The target is a large polyvalent protein-associated domain-containing protein from an unclassified Campylobacter, and the sequence used may be a single domain of it.

Target: MSLKNKLITNKNNNLKALITNSTIGKISSTKAIEKSLKNGFSEIEHFRTGKHLKELFENAILISENKDKNINIFRFNSNFIINDKNANALLTLKQIIDKDKNVIYSLELENLTSSL

The site is mostly helical, with exposed hydrophobic side chains among charged and polar ones. A 66-residue minibinder meets it with its second and third helices.

Starting binder: EEEEEEEEDDETPINDEQFDEALDKIAALAKELRAKGDSKEALKEMRKTFRKAMRKYIKNLNEQDQ

Binder helix 2 lies along target I44, F47, R48 and K51, while helix 3 also reaches target I19, I24, S28 and K54. All structures here are computed, and the effect of each replacement is inferred from those predictions rather than measured. Each variant is built from, and compared with, the best design so far, called the template. Replacements are always in the binder.

## Variant 1: positions 23, 57 and 65

With L23->M, Y57->F and D65->K, the predicted affinity for the target stays about where it was. Methionine covers target I44, F47 and R48 as leucine did. F57 still rests on target K51 but lacks the hydroxyl that bonded to its backbone, while K65 gains a hydrogen bond to the backbone of target L7. These changes may be minor or may cancel, and the starting binder remains the template.

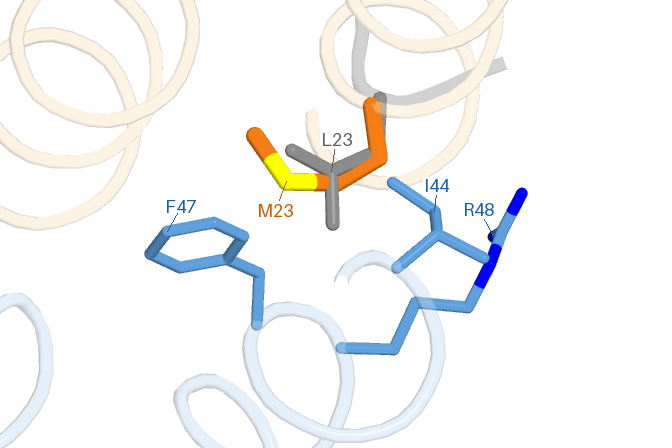
L23->M beside target I44, F47 and R48, with the old side chain gray, the new one orange and the target's residues blue. Throughout, dashed lines are the polar contacts of just the one model drawn; the description keeps to bonds found in a majority of the models.

## Variant 2: positions 19, 57 and 61

Here is the call for F19->Q, Y57->W and L61->D: predicted binding is sharply down. Q19 still touches target K51, but W57 loses its hold on that residue, D61 leaves target K54, and the binder shifts. Tyrosine and leucine can lie against the hydrocarbon stems of these lysines, and losing both supports plausibly loosens helix 3. The template is unchanged.

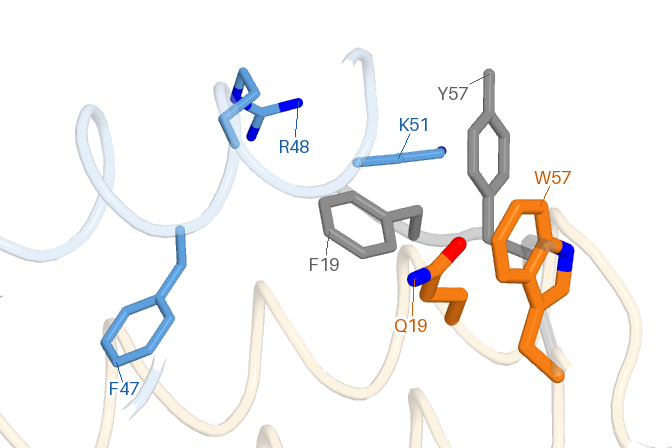
F19->Q and Y57->W near target F47, R48 and K51.

## Variant 3: positions 46, 51 and 61

For M46->F, R51->K and L61->W, modelled binding is steady. F46 takes over methionine's contacts with target E43, I44 and F47. K51 of the binder stays against target I24 and S28, though without arginine's hydrogen bond to the serine. The larger W61 reaches target I19 and K51 as well as K54. Helix 3 seems to have room for these rings, but with no net gain they are not adopted.

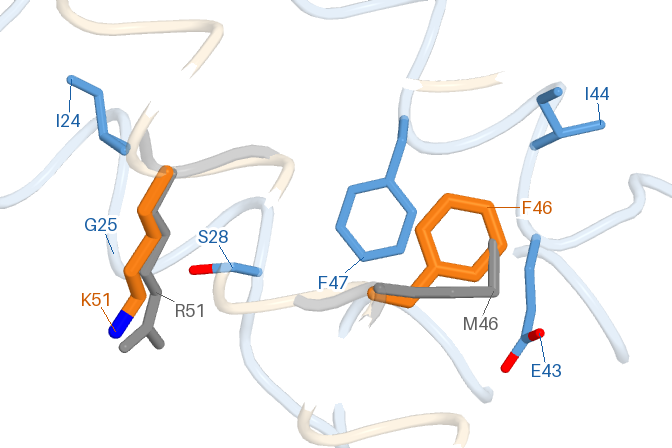
M46->F and R51->K with target I24, S28, E43, I44 and F47.

## Variant 4: positions 51, 54 and 55

If R51->H, M54->W and R55->Y are made, the binder is expected to bind about equally well. W54 extends methionine's footprint on target I24 and G50 to I19, I27 and K51. H51 keeps target I24 but gives up S28, and Y55, like the arginine before it, only grazes the target. The binder shifts, pulling its M46 off target E43 and F47, so the wider footprint may be paid for elsewhere. The template stays.

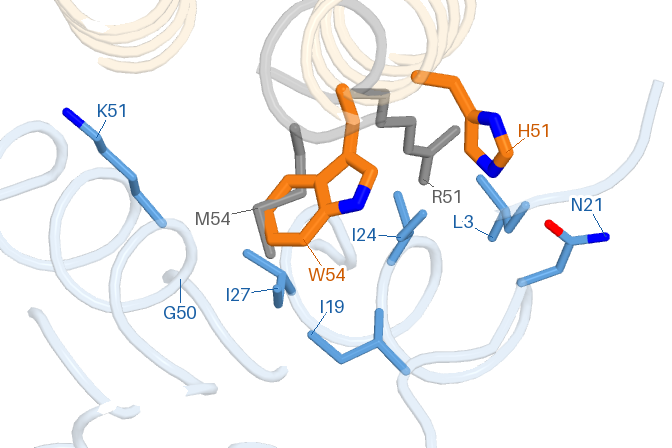
M54->W and R51->H among target I19, I24, I27, G50 and K51.

## Variant 5: positions 8, 19 and 47

In the E8->Q, F19->W and R47->M variant, predicted recognition of the target is poorer than in the template. Position 8, in helix 1, is off the interface, and W19 leans on target K51 as phenylalanine did. M47 touches target S28, S29 and I33 but cannot replace arginine's hydrogen bond to T30. A nonpolar tip may suit this hydroxyl-rich stretch less well, though the bulkier W19 could also contribute. The variant is dropped.

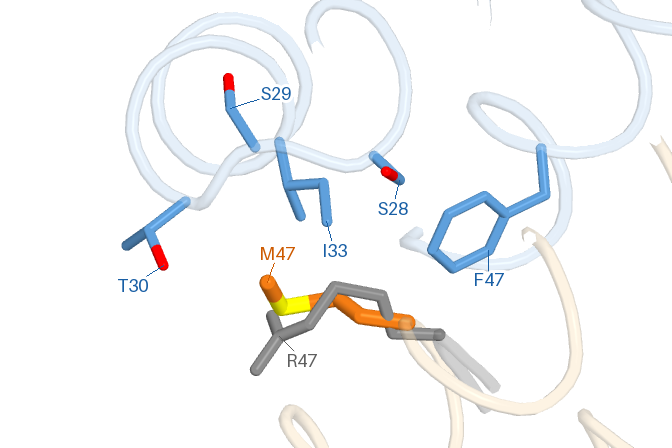
R47->M next to target S28, S29, T30 and I33.

## Variant 6: positions 46, 51 and 57

The M46->W, R51->D and Y57->E variant loses predicted affinity, and it docks differently. W46 only brushes target E43, abandoning I44 and F47, and E57 no longer holds target K51. D51 trades target I24 and S28 for hydrogen bonds to T30. Those bonds belong to the new arrangement and apparently do not repay the lost hydrophobic contact, so the template stands.

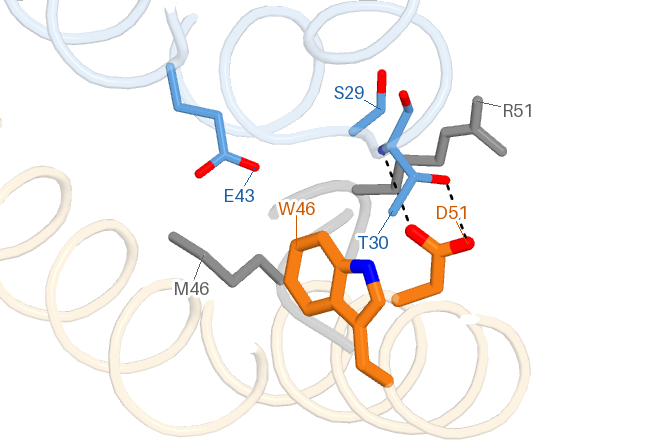
R51->D and M46->W near target S29, T30 and E43, with the old binder laid onto the new pose.

## Variant 7: positions 5, 47 and 61

With E5->Q, R47->Y and L61->D, the computed affinity falls. Position 5 has no stable contact either way. Y47 leaves target S28 and T30 for I24 and G25, and as the binder shifts, its L23 loses target I44 and its M46 loses E43 and F47. D61 now forms a salt bridge with target K54, but an exposed charge pair competes with water and may be worth little. None of this is kept.

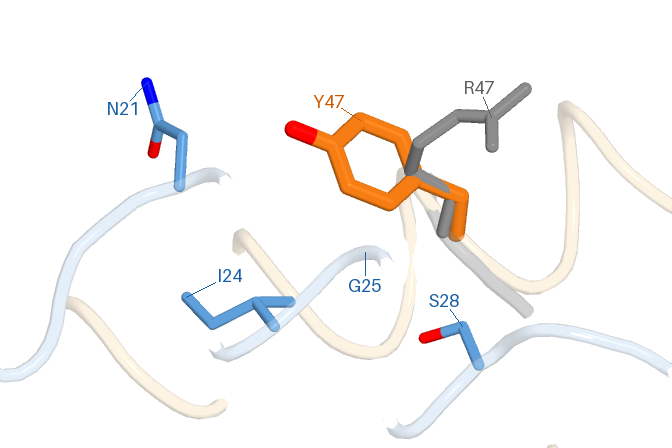
R47->Y near target I24, G25 and S28, with the old binder laid onto the new pose.

## Variant 8: positions 19, 47 and 55

The call for F19->S, R47->K and R55->E is that predicted binding is far down. The binder cannot be placed reliably, so there are no new contacts to interpret. Serine removes the ring that lay on target K51, lysine offers fewer hydrogen-bond donors than arginine near target T30, and glutamate reverses a charge at the rim. Any of these could matter, and the template is retained.

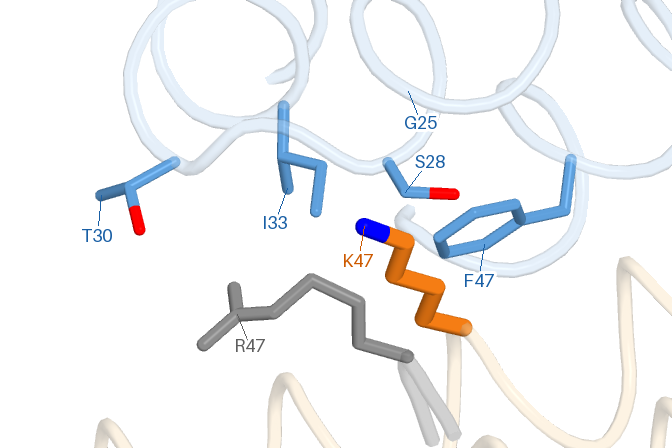
R47->K with target S28, T30, I33 and F47.

## Variant 9: positions 34, 50 and 65

For R34->T, F50->M and D65->T, modelled binding is much lower. T34 loses the salt bridge to target E43, and T65 loses an already faint contact with target K6. The F50 ring spanned target I27, S28, F47 and G50, whereas methionine touches I44 and F47 in a shifted complex. Losing both a central ring and a flanking charge pair probably unsettles the fit. The variant is set aside.

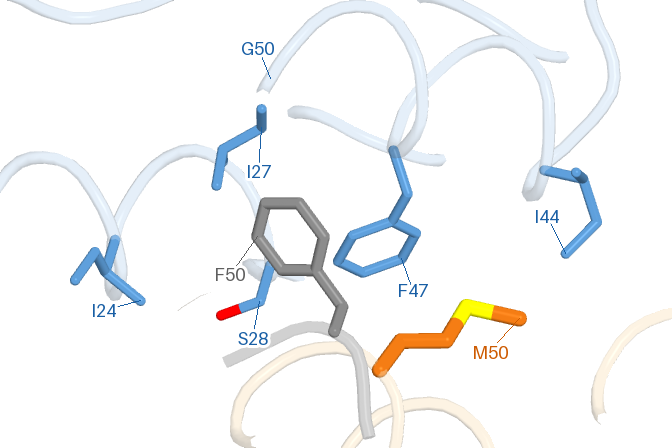
F50->M among target I27, S28, I44, F47 and G50.

## Variant 10: positions 34, 58 and 65

If R34->K, I58->V and D65->N are made, the binder is predicted to bind better. K34 preserves the salt bridge with target E43, and V58 still meets target I19. Where aspartate only skimmed target K6, N65 lies against target N5 and hydrogen bonds to its backbone and to target K54. An amide can both donate and accept, which makes N65 a likely contributor, although it is not tested alone.

Elsewhere, binder I26 settles onto target I44 and F47, and binder R47 switches its hydrogen bond from target T30 to the S28 backbone. Binder D24 and R51 lose their polar links to target R48 and S28. This variant becomes the template.

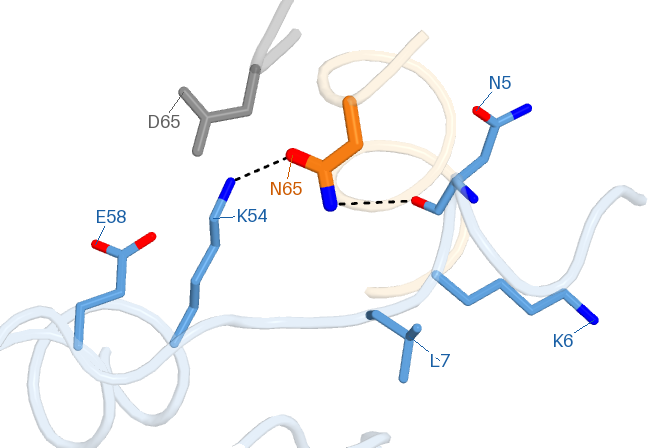
D65->N beside target N5, K6, L7 and K54.

## Variant 11: positions 43, 50 and 66

In the L43->I, F50->L and Q66->S variant, computed recognition is far poorer than in the template. I43 comes away from target T30 and I33, and S66 hardly reaches target N5, where glutamine rested. L50 keeps target F47 but not I27 or S28, and binder L23 and I26 also lose F47. Leucine is hydrophobic, but it seems unable to stand in for a broad, flat ring. The template stays.

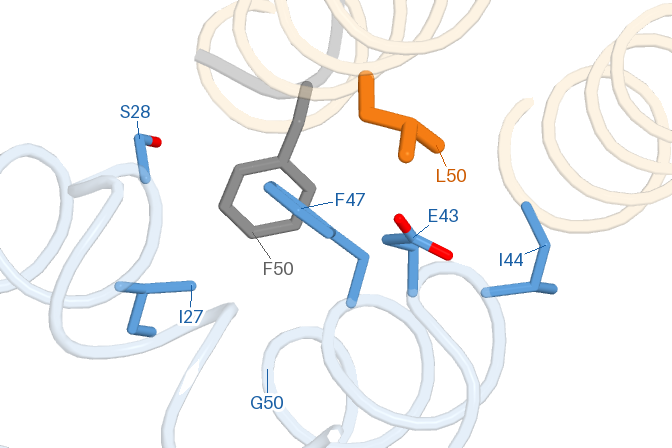
F50->L with target I27, S28, F47 and G50.

## Variant 12: positions 7, 60 and 63

The E7->D, N60->W and E63->L variant gains predicted affinity. None of these positions, one in helix 1 and two in helix 3, touches the target consistently before or after, so the contacts do not explain the result. An indirect effect on the end of helix 3 is possible. All three replacements pass into the new template.

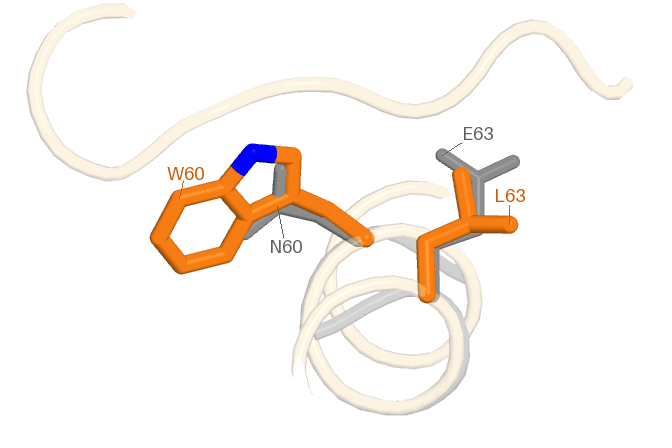
E63->L and N60->W, with no target residue close enough to be drawn.

## Variant 13: positions 1, 27 and 38

With E1->D, A27->E and D38->L, predicted affinity is essentially unchanged. Positions 1 and 38 lie in loops clear of the target. E27 keeps alanine's contact with target I44 and adds a salt bridge to target R48, which binder D24 also pairs with again. Extra charge pairs on this edge appear to bring little, and the variant is not adopted.

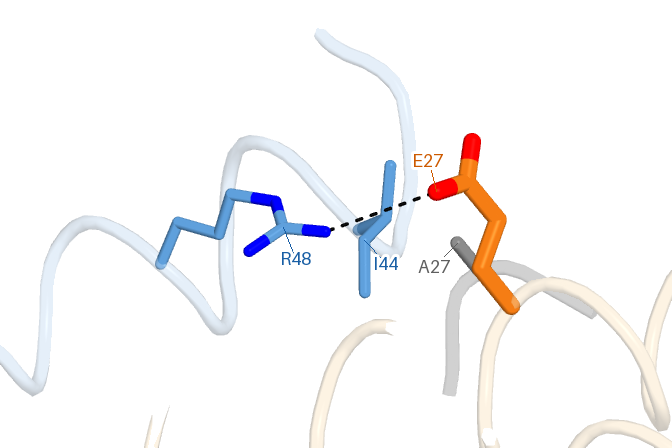
A27->E next to target I44 and R48.

## Variant 14: positions 1, 16 and 21

Here is the call for E1->D, D16->P and E21->A: modelled binding is flat. Positions 1 and 21 stay off the interface. P16 largely gives up aspartate's contact with target K51, but binder D20 now leans on that lysine and binder Y57 bonds to its backbone. The neighbors may compensate, and the template is unchanged.

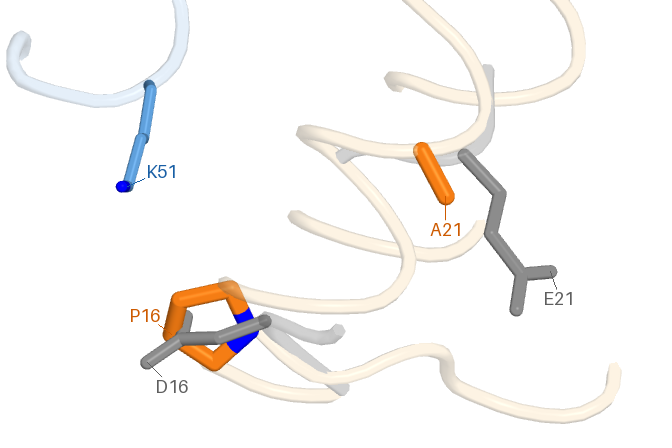
D16->P and E21->A, shown with target K51.

## Variant 15: positions 16, 23 and 65

For D16->E, L23->D and N65->T, predicted binding is much lower, despite new salt bridges from E16 to target K51 and from D23 to target R48. Leucine covered target I44, F47, R48 and K51; aspartate loses F47 and K51 and puts a charge beside I44, where shedding water is probably costly. T65 keeps the bond to the backbone of target N5 but loses the one to K54. The variant is dropped.

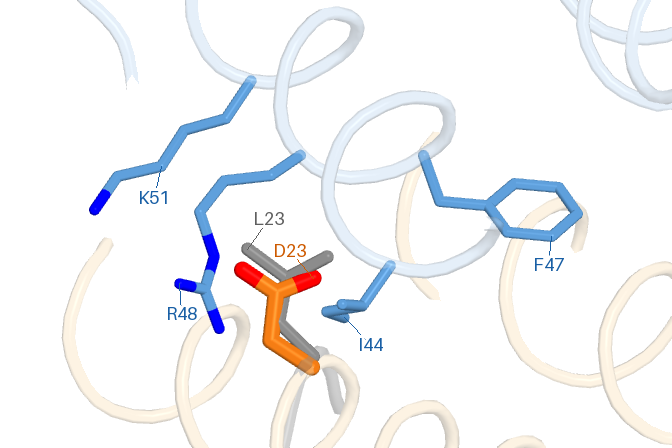
L23->D among target I44, F47, R48 and K51.

## Variant 16: positions 50, 54 and 62

If F50->M, M54->Y and N62->T are made, the binder is expected to bind worse. M50 retains only target F47, while T62 touches target K6 as asparagine did. Y54 spreads onto target I27 and F47 and hydrogen bonds to the F47 backbone. Its ring may partly fill the space that F50 vacates, which would fit a smaller loss than in variant 9. The template stands.

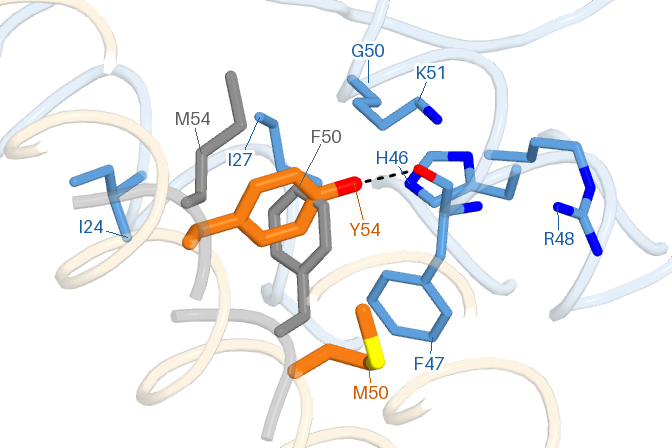
M54->Y and F50->M with target I24, I27, F47 and G50.

## Variant 17: positions 16, 50 and 65

In the D16->W, F50->S and N65->Q variant, predicted recognition is much poorer than in the template. W16 adds target H52 to its contact with K51, but the small S50 lets go of target I27, S28 and G50. Q65, one methylene longer than asparagine, loses the hydrogen bonds to target N5 and K54, suggesting that reach matters as well as the amide. Nothing is carried forward.

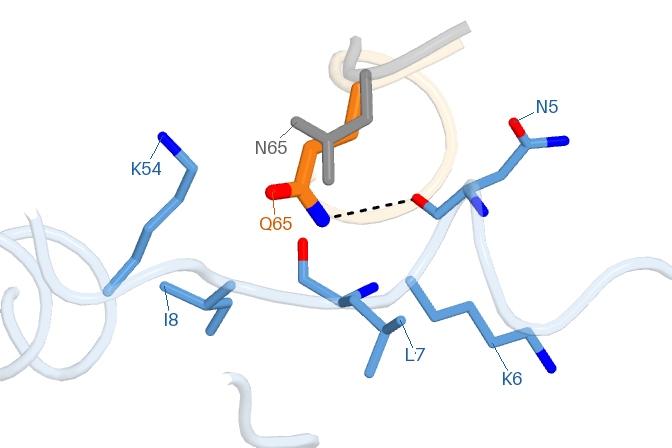
N65->Q near target N5, K6, L7 and K54.

## Variant 18: positions 26, 50 and 65

The I26->L, F50->V and N65->L variant loses a great deal of computed affinity. L26 preserves the contacts with target I44 and F47, so suspicion falls on the other two. V50 reaches only target F47, and L65 rests against target K6 and K54 with a side chain that cannot hydrogen bond. The template is retained.

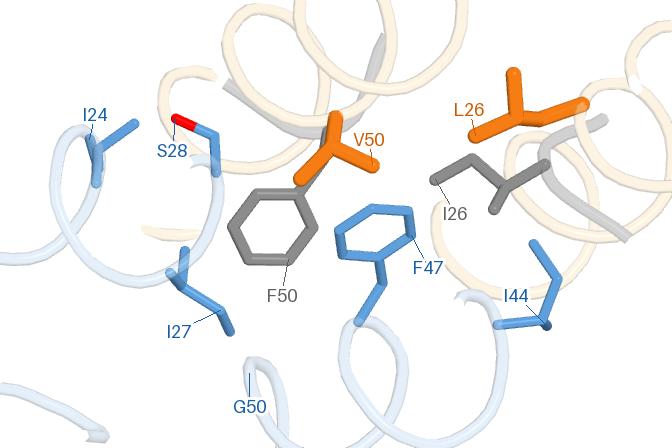
F50->V and I26->L beside target I27, S28, I44 and F47.

## Variant 19: positions 27, 43 and 50

With A27->V, L43->F and F50->M, predicted affinity falls steeply, and no dependable binding arrangement emerges. Larger side chains replace those that touched target I44 and I33, and the central ring is gone. Crowding at the edges and a gap in the middle are plausible causes, but there are no contacts to check them against. The variant is discarded.

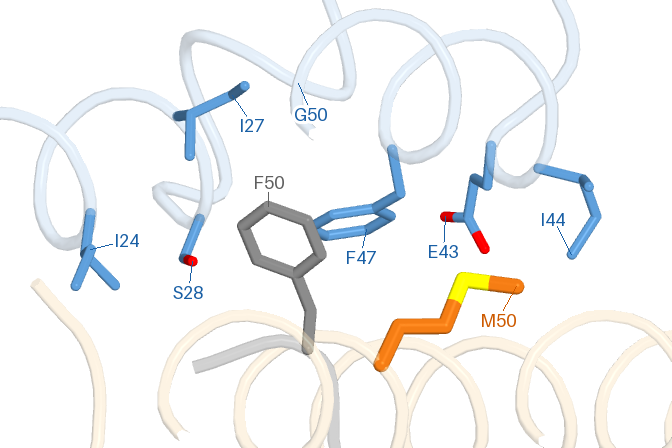
F50->M among target I27, S28, F47 and G50.

## The resulting design

The best design is variant 12, which carries E7->D, R34->K, I58->V, N60->W, E63->L and D65->N. It is predicted to bind better than the starting binder, and its interface is modelled with confidence.

Final binder: EEEEEEDEDDETPINDEQFDEALDKIAALAKELKAKGDSKEALKEMRKTFRKAMRKYVKWLNLQNQ

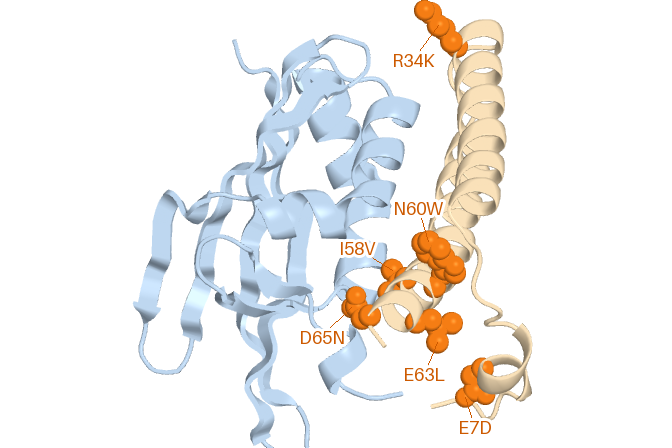
The whole final complex, with the target pale blue, the binder pale orange and the side chains that differ from the start as orange spheres.

## What this target wants

The predictions favor a hydrophobic center built around binder F50, which spans target I27, S28, F47 and G50. Every variant with methionine, leucine, valine or serine there fares worse, though always alongside other replacements. Binder L23, I26 and A27 cover the target's I44 and F47 patch, with methionine tolerated at 23. Binder M54 and V58 meet target I24 and I19, and a larger ring can fit at 54.

Around this center, the predictions favor binder F19 and a tyrosine or phenylalanine at 57 against target K51, and leucine or tryptophan at 61 against target K54. They also favor arginine at 47 beside target S28, and asparagine at 65 to bond with target N5 and K54. Position 51 appears to accept lysine or histidine in place of arginine.

The modelled outcomes argue against giving up the ring at 50, or trading hydrophobic contact for an acid at 23, 57 or 61. No variant that adds a salt bridge at the rim improves on its template, so coverage of the hydrophobic center should come first.